# Nanobody replacements against a bacterial cupin protein

The target was a bacterial cupin type-2 domain-containing protein.

Target sequence: MAHPYRLVTSRARIPVPGGKLIEELFGRVNTGTEGFSLAHMVAPPGWSEPAQTPSFGELTLVIRGRVRAEIAGETVDVSAGQALWTEPDQRVRYSNPFDEESEYFALCIPAFAPDLARRDAE

Starting nanobody, numbered sequentially along the chain: QVQLVESGGALVQPGGSLRLSCAASGFTLRGAILRWYRQAPGKEREWVAGMLLNGGSTSYEDSVKGRFTISRDDARNTVYLQMNSLKPEDTAVYYCNVIKRRDYWGQGTQVTVSS

Predicted complex (target, then binder):
């Protein structure tokens, strides 16, 4: 019989270059979850990553600092307490061009996978 | 043609050990997500362990923590599941799953833990 809930007490550290912390709480690596993933992220000042065109939708919930999203020719800055939903199949570039750390959670539907992110080459 | 082939399943006594292999052909495992699942008779397939193959992050279902360990051999394009202190409830067909462009599944290997 399947358990009716799951409390995550340990996280899977996802190593990335550039000093950003990524910890998966739920997802394909830490829990075997397919329908969504949830990751905790801390991005240092000046952090950026290549643009991507993910096959998943993504909710970005900022806890502290700010995160910049460049999408559809627009720039959206997501502040602490705000959330941004980005639709699947949209080209987006995330960054922290500000002078303080950003701390946020990313929820992906379906669960994040490297090949679903479809990142541009650096 | 992409293939995953599991091997190493056997009949063992409680308390024993086995090492399962998952060998990939047609693509490299580097950068992929590798998972082990198992399915006991009459039950749903369940997640057992996961590994991110670009950094070595590993995670385990609670009932196997401390007993099962994922490792890899990149030169052989193979990932392993070392299973120690086996219990009757570990009896199942074990499947290896790899996610890179899409989900790939092997055909499974039978592990039976019985006196």

All structures and binding effects here were computed, not measured, and may be mistaken.

## L53F/K100L/R101S

L53F/K100L/R101S in the binder was expected to lower affinity for the target. In the starting design, CDR3 residue Arg101 lay against target Asp115 and hydrogen-bonded to it through its own backbone. Lys100 only grazed that aspartate, and Leu53 in CDR2 had no stable contact. The mutant could not be placed reliably, but removing positive charge beside an acidic residue was a plausible cost.

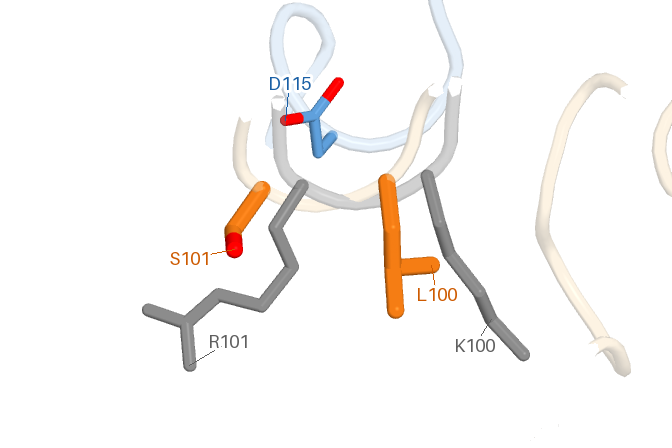
R101S and K100L near target Asp115, with old side chains gray, new ones orange and target residues blue. Here and below, any dashes link polar atoms that lie close in one sampled model; a bond that most other predictions lack is treated as absent in the text.

## L29I/G56D/K100L

Introduced into the running best, still the starting design, L29I/G56D/K100L produced a large loss in predicted binding. Neither the binder's Leu29 in CDR1 nor its Gly56 in CDR2 had touched the target consistently, and Lys100 was peripheral. No dependable complex emerged, and the old contacts did not explain the loss.

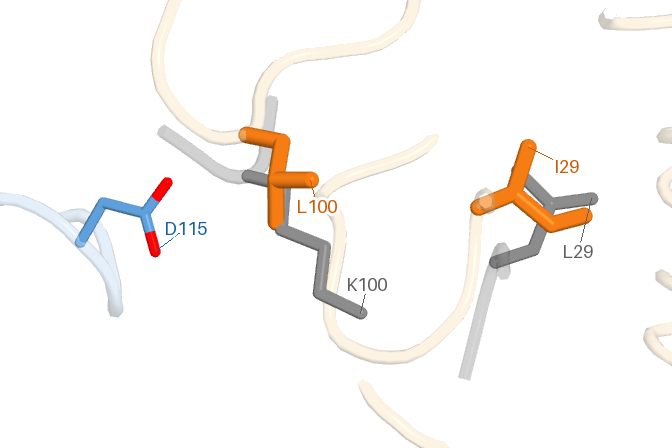
K100L and L29I, shown with target Asp115.

## R35Q/N54I/K100M

Edited by R35Q/N54I/K100M, the binder was predicted to bind far less strongly. Its CDR1 residue Arg35 had formed a salt bridge with target Glu34 while resting against target Arg28, despite their like charges. Neutral glutamine cannot make that bridge, a likely cost, although the mutant's position was uncertain. Binder Asn54 and Lys100, replaced alongside it, had only brushed target Pro15 and Asp115, respectively.

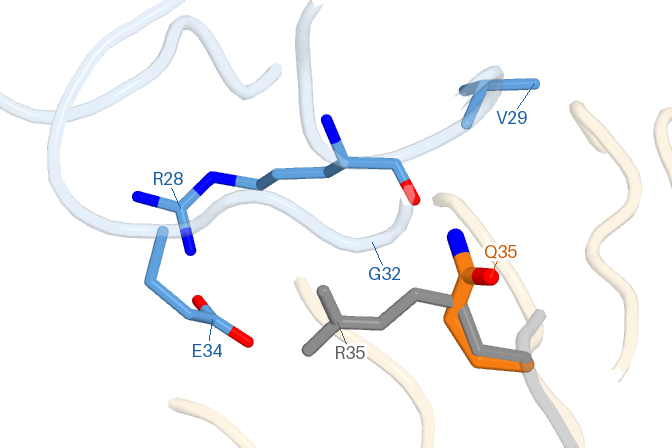
R35Q overlaid on the earlier pose, with target Arg28, Val29, Gly32 and Glu34.

## K100L/R101S

K100L/R101S in the binder was expected to lower affinity sharply. It left no trustworthy pose and again removed positive charge near target Asp115. The first mutant, which differed only by also carrying L53F, had fallen less far, hinting that phenylalanine at binder position 53 offered some compensation.

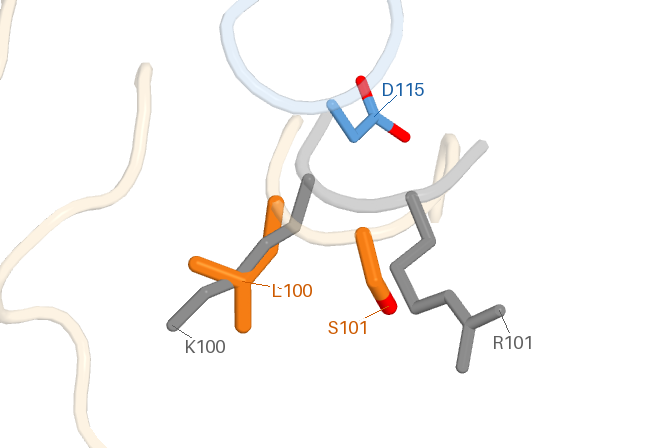
R101S and K100L beside target Asp115.

## R35K/L52F/S57T

Introduced into the running best, R35K/L52F/S57T produced a loss in predicted binding. Besides Arg35, it altered two CDR2 contacts: Leu52 against target Ile14, and Ser57 hydrogen-bonded to the backbone of target Arg13. Lysine keeps arginine's charge but lacks its flat, multi-donor tip, while phenylalanine and threonine add bulk. Any of these could have disturbed the fit, which could not be modelled with confidence.

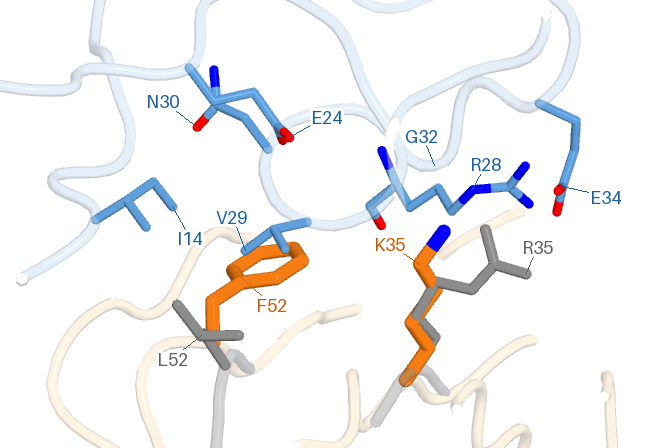
L52F and R35K overlaid on the earlier pose, with target Ile14, Arg28, Val29 and Glu34 among the residues drawn.

## T58A/K100L

Edited by T58A/K100L, the binder was predicted to bind more strongly, and this mutant became the running best. Binder position 58 in CDR2 had no persistent contact before or after, and Leu100 skimmed target Asp115 much as lysine had. The contacts therefore did not explain the gain. They did show that the interface could hold without a positive charge at position 100.

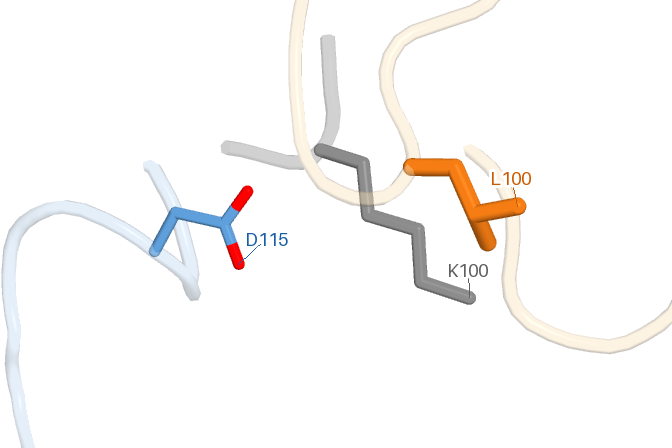
K100L next to target Asp115.

## L53F/G56D

L53F/G56D in the binder was expected to lower affinity greatly. In the new running best, Gly56 lightly touched target Arg13 and Pro15, while Leu53 still had no steady partner. Replacing glycine restricts the shapes a loop can adopt, so CDR2 may have been strained in this sequence context, but there was no reliable pose to inspect.

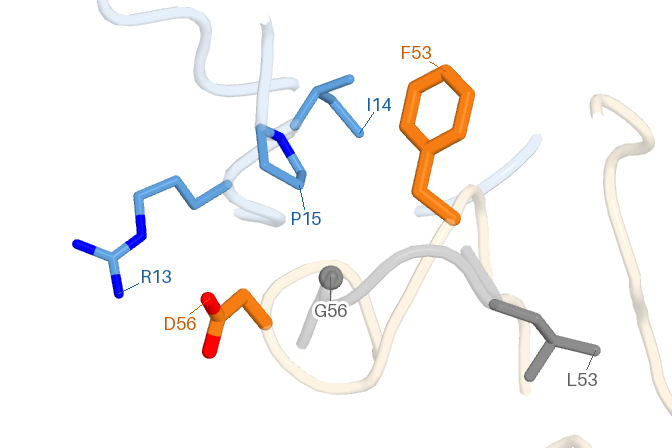
L53F and G56D near target Arg13, Ile14 and Pro15.

## L52A/G56D

Introduced into the running best, L52A/G56D produced a loss in predicted binding. Binder Leu52 had packed against target Ile14, whereas the short alanine only grazed Arg13, Ile14 and Val29. Binder Asp56 settled against target Pro15, and Leu100 gained a backbone-to-backbone hydrogen bond with target Asp115. These additions apparently did not make up for the lost hydrophobic packing.

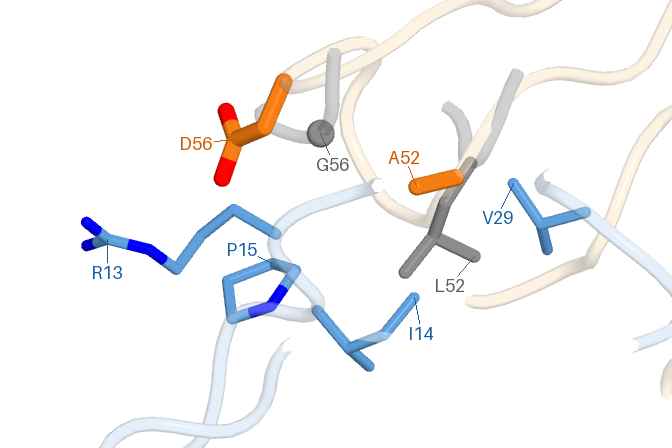
L52A and G56D with target Arg13, Ile14, Pro15 and Val29.

## G56D/R101S

Edited by G56D/R101S, the binder was predicted to bind less strongly. Its Asp56 found no steady partner, and Ser101 kept only a glancing contact with target Asp115, without the backbone hydrogen bond. Serine has the same backbone atoms as arginine, so the long, positive side chain may have helped hold CDR3 where that bond could form.

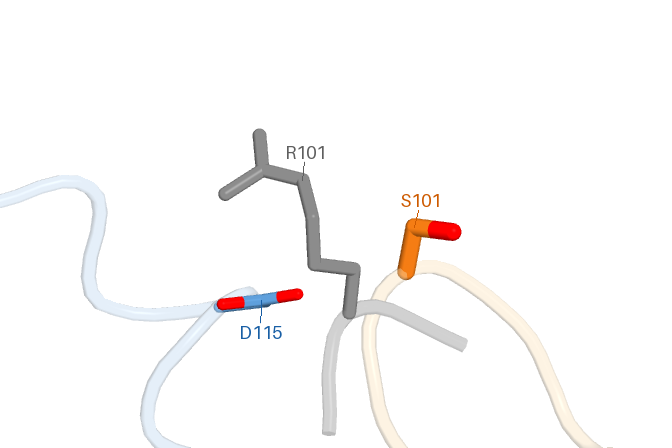
R101S beside target Asp115.

## L52F/G55A/G56T

L52F/G55A/G56T in the binder was expected to lower affinity steeply. It put a large ring where Leu52 had met target Ile14 and added side chains to both CDR2 glycines near target Pro15. Crowding or an altered loop shape was possible, though the mutant's placement was too uncertain to tell.

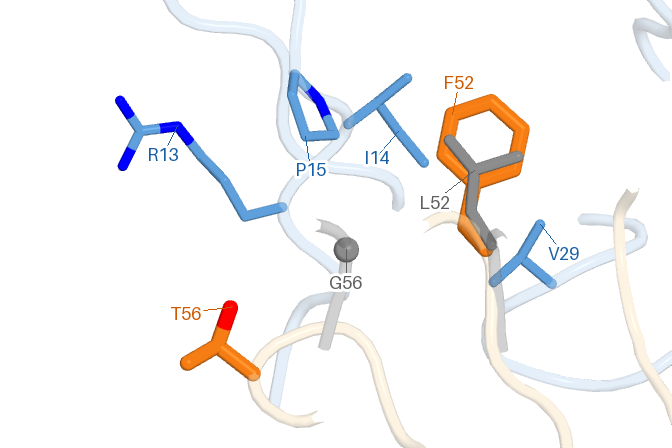
L52F and G56T overlaid on the earlier pose, with target Arg13, Ile14, Pro15 and Val29.

## L29I/G56D

Introduced into the running best, L29I/G56D produced a loss in predicted binding. Binder Ile29, like the leucine before it, made no stable contact. Asp56 brushed target Arg13 without forming a salt bridge and no longer touched Pro15. Opposite charges nearby thus did not guarantee a useful pair, and these small shifts left the loss largely unexplained.

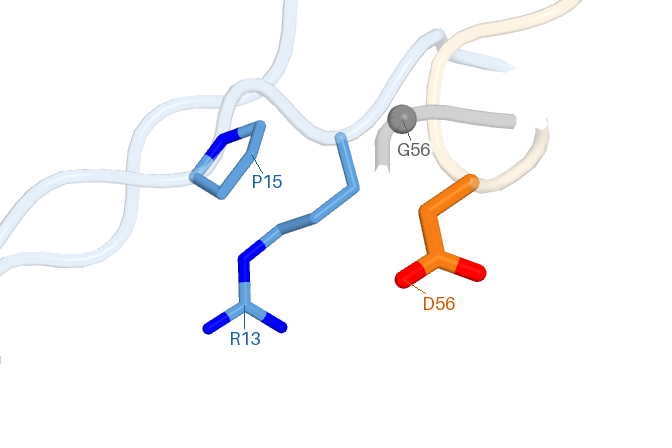
G56D near target Arg13 and Pro15.

## N54F/R101H/R102Y

Edited by N54F/R101H/R102Y, the binder was predicted to bind much less strongly. In the running best, Asn54 rested on target Pro15, Arg101 hydrogen-bonded to target Asp115, and Arg102 lay at that aspartate's edge. The replacements brought bulky rings and stripped positive charge from CDR3. Either could have mattered, as no convincing complex was obtained.

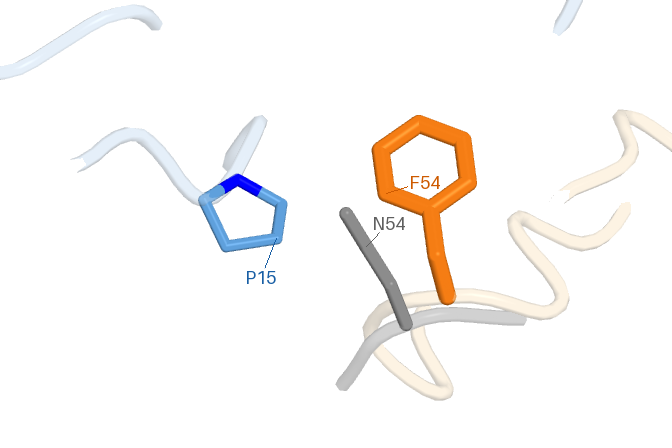
N54F beside target Pro15.

## L53F/G55E/G56D

L53F/G55E/G56D in the binder was expected to raise affinity substantially, and all three replacements entered the running best. Phe53 packed against target Ile14 and Pro15, a nonpolar surface well suited to an aromatic ring. Binder Leu52 shifted from target Ile14 to Val29 and Pro114, and Ser57 formed a backbone-to-backbone hydrogen bond with target Arg13. Asp56 remained marginal, while Glu55 had no steady contact.

Yet G55E was the only difference from the L53F/G56D mutant, which had been predicted to bind far less strongly. In this background, then, a residue without a direct partner made the difference, perhaps by favoring a loop shape that presented Phe53 to the target.

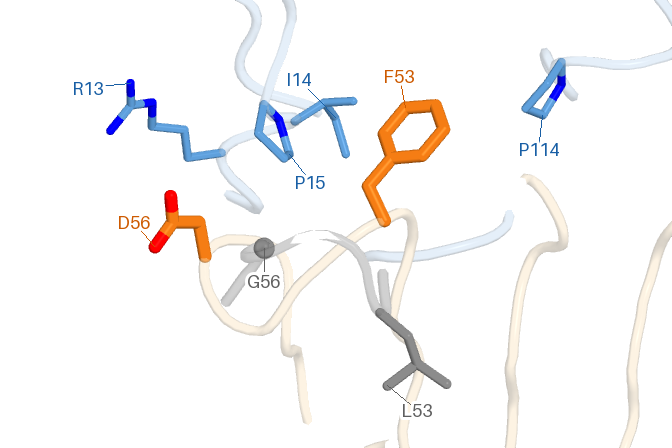
L53F and G56D with target Arg13, Ile14, Pro15 and Pro114.

## L52V/F53N/D56L

Introduced into the running best, L52V/F53N/D56L produced a large loss in predicted binding. Polar Asn53 lost the ring's contacts with target Ile14 and Pro15, and Leu56 found no partner. The shorter Val52 kept target Val29 but exchanged Pro114 for Pro15. Elsewhere, binder Ile33 came away from target Arg28 and Ala113, and Asn54 from Pro15. Binder Tyr37 gained a hydrogen bond to target Glu34, and Arg35 pressed against the like-charged Arg28. The loss of so much packing probably dominated.

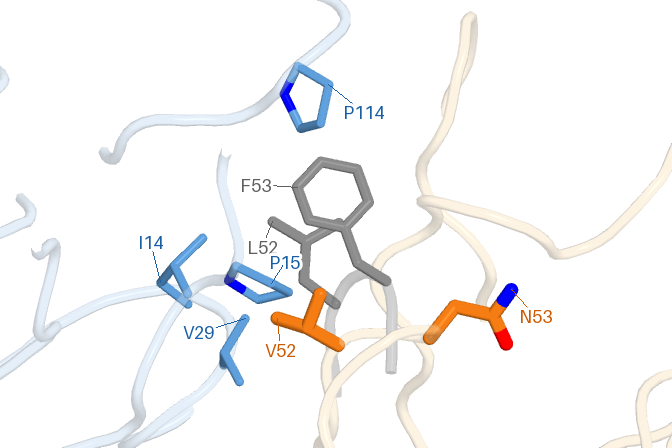
L52V and F53N with target Ile14, Pro15, Val29 and Pro114.

## D56E/L100S

Edited by D56E/L100S, the binder was predicted to bind more strongly, and both replacements were carried forward. Glu56, one methylene longer than aspartate, packed against target Pro15 instead of merely brushing it. Ser100 stayed at the fringe of target Asp115, where a small polar residue may suit better than leucine. Binder Arg35 gained packing against target Arg28, while Leu52 lost Val29. Glutamate's reach was a plausible benefit, but neither replacement was tested alone.

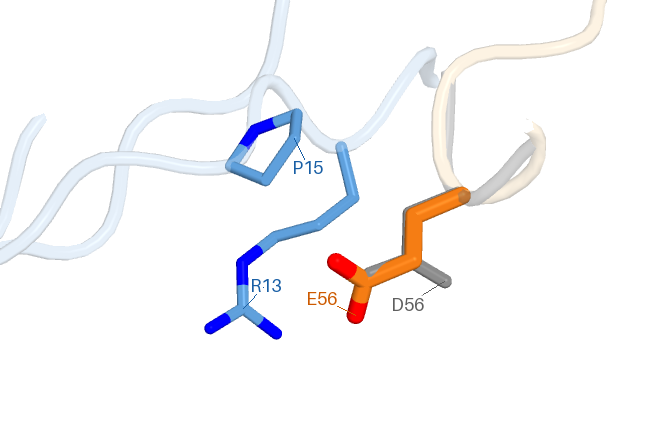
D56E near target Arg13 and Pro15.

## L52A/F53Y/R101S

L52A/F53Y/R101S in the binder was expected to lower affinity markedly. Tyr53 preserved the aromatic packing on target Ile14 and Pro15, but Ala52 lost target Pro114 and Ser101 lost the hydrogen bond to Asp115. Binder Ile33 also left target Ala113, Asn54 left Pro15, and Arg35 lost its hydrogen bond to the Arg28 backbone while lying near that residue's positive charge. A hydrogen bond from binder Tyr37 to target Glu34 did not offset this. The two shortened side chains were likelier causes than the tyrosine.

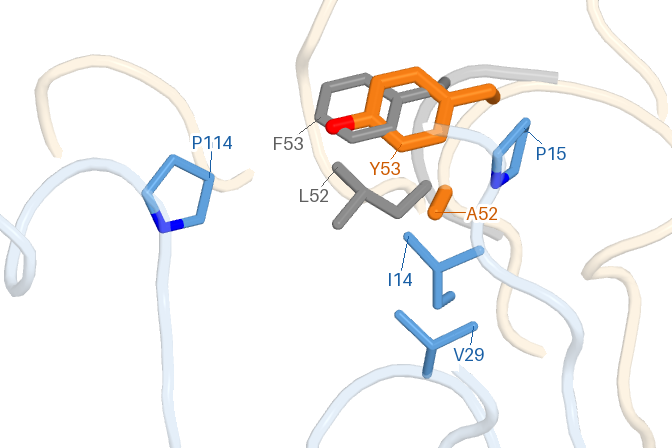
F53Y and L52A with target Ile14, Pro15, Val29 and Pro114.

## G31Q/R35Y/I99K

Introduced into the running best, G31Q/R35Y/I99K produced a large loss in predicted binding. The binder adopted a different pose. Tyr35 gave up the contacts with target Arg28 and Glu34, instead hydrogen-bonding to the Arg13 backbone and lying against Pro15 and Val29. In CDR3, Ile99 had packed on target Arg28, but Lys99 met Val29, possibly pushed away by the like charge. Gln31 in CDR1 only skimmed target Pro114 and Asp115. The shift suggested that Arg35 and Ile99 helped set the binder's orientation.

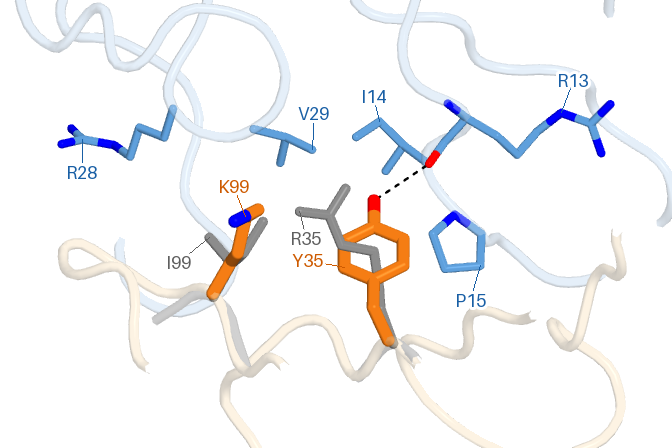
R35Y and I99K, with the old binder overlaid on the mutant's pose and target Arg13, Ile14, Pro15, Arg28 and Val29 drawn.

## I99G/R101L

Edited by I99G/R101L, the binder was predicted to bind far less strongly. Glycine removed the side chain that had rested on target Arg28, and leucine removed the positive charge near target Asp115. CDR3 may thus have lost both footholds, although no pose was firm enough to confirm it.

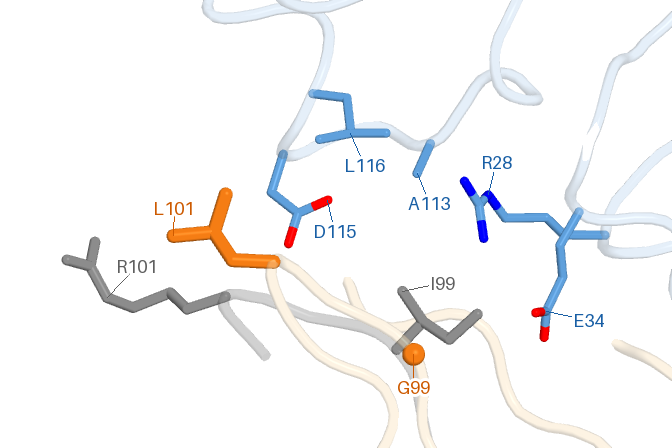
I99G and R101L with target Arg28, Glu34, Ala113, Asp115 and Leu116.

## G50N/L52I

G50N/L52I in the binder was expected to lower affinity considerably. Gly50 in CDR2 had just touched target Val29, perhaps leaving little room for asparagine. Isoleucine branches closer to the backbone than leucine and may have fitted poorly against target Pro114. The mutant did not settle into a credible complex, so both explanations remained tentative.

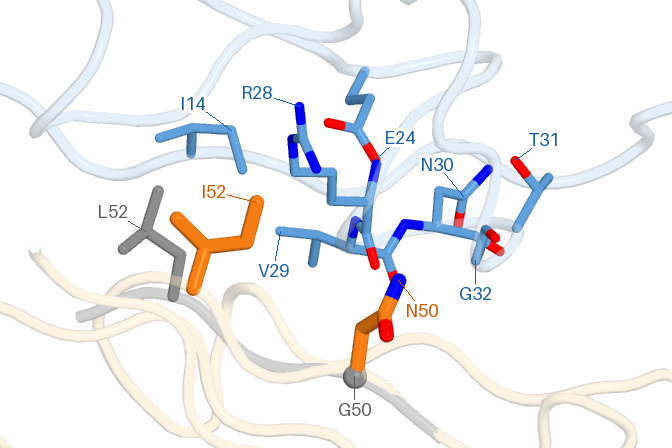
L52I and G50N overlaid on the earlier pose, with target Ile14, Arg28, Val29 and Asn30 among the residues drawn.

## The resulting design

The best design overall was the D56E/L100S mutant, which differed from the start by L53F/G55E/G56E/T58A/K100S. It had a confidently modelled interface and was predicted to bind far more strongly than the starting nanobody.

Final sequence: QVQLVESGGALVQPGGSLRLSCAASGFTLRGAILRWYRQAPGKEREWVAGMLFNEESASYEDSVKGRFTISRDDARNTVYLQMNSLKPEDTAVYYCNVISRRDYWGQGTQVTVSS

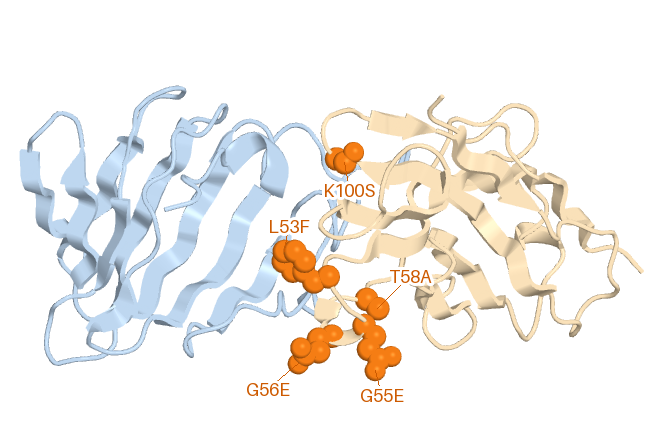
The whole final complex, with the target pale blue, the binder pale orange and side chains that differ from the start as orange spheres.

## What the predictions favored

At target Arg28 and Glu34, the predictions favored binder Arg35 for its salt bridge and backbone-directed hydrogen bond, supported by nonpolar Ile33 and Ile99. Ile33 also covered target Val29, Ala113 and Pro114. Framework Trp47 lay across target Asn30 to Gly32, while Ser59 and Lys65 hydrogen-bonded to target Asn30 and Ser10, respectively. Ile33 and these last three were never varied.

Along target Arg13 to Pro15, the preferred CDR2 offered an aromatic ring at 53, Asn54 and Glu56 against the proline, and Ser57 pairing with the target backbone. Glu55 appeared to support this arrangement indirectly. Target Pro114 was best met by binder Leu52, and Asp115 by Arg101, whereas position 100 tolerated quite different side chains.

The predictions argued against removing the arginines at 35 and 101, resizing or reshaping Leu52, making Ile99 tiny or positive, and putting bulky residues at 50 or 54. Those replacements always came in combination, so their individual costs remained uncertain.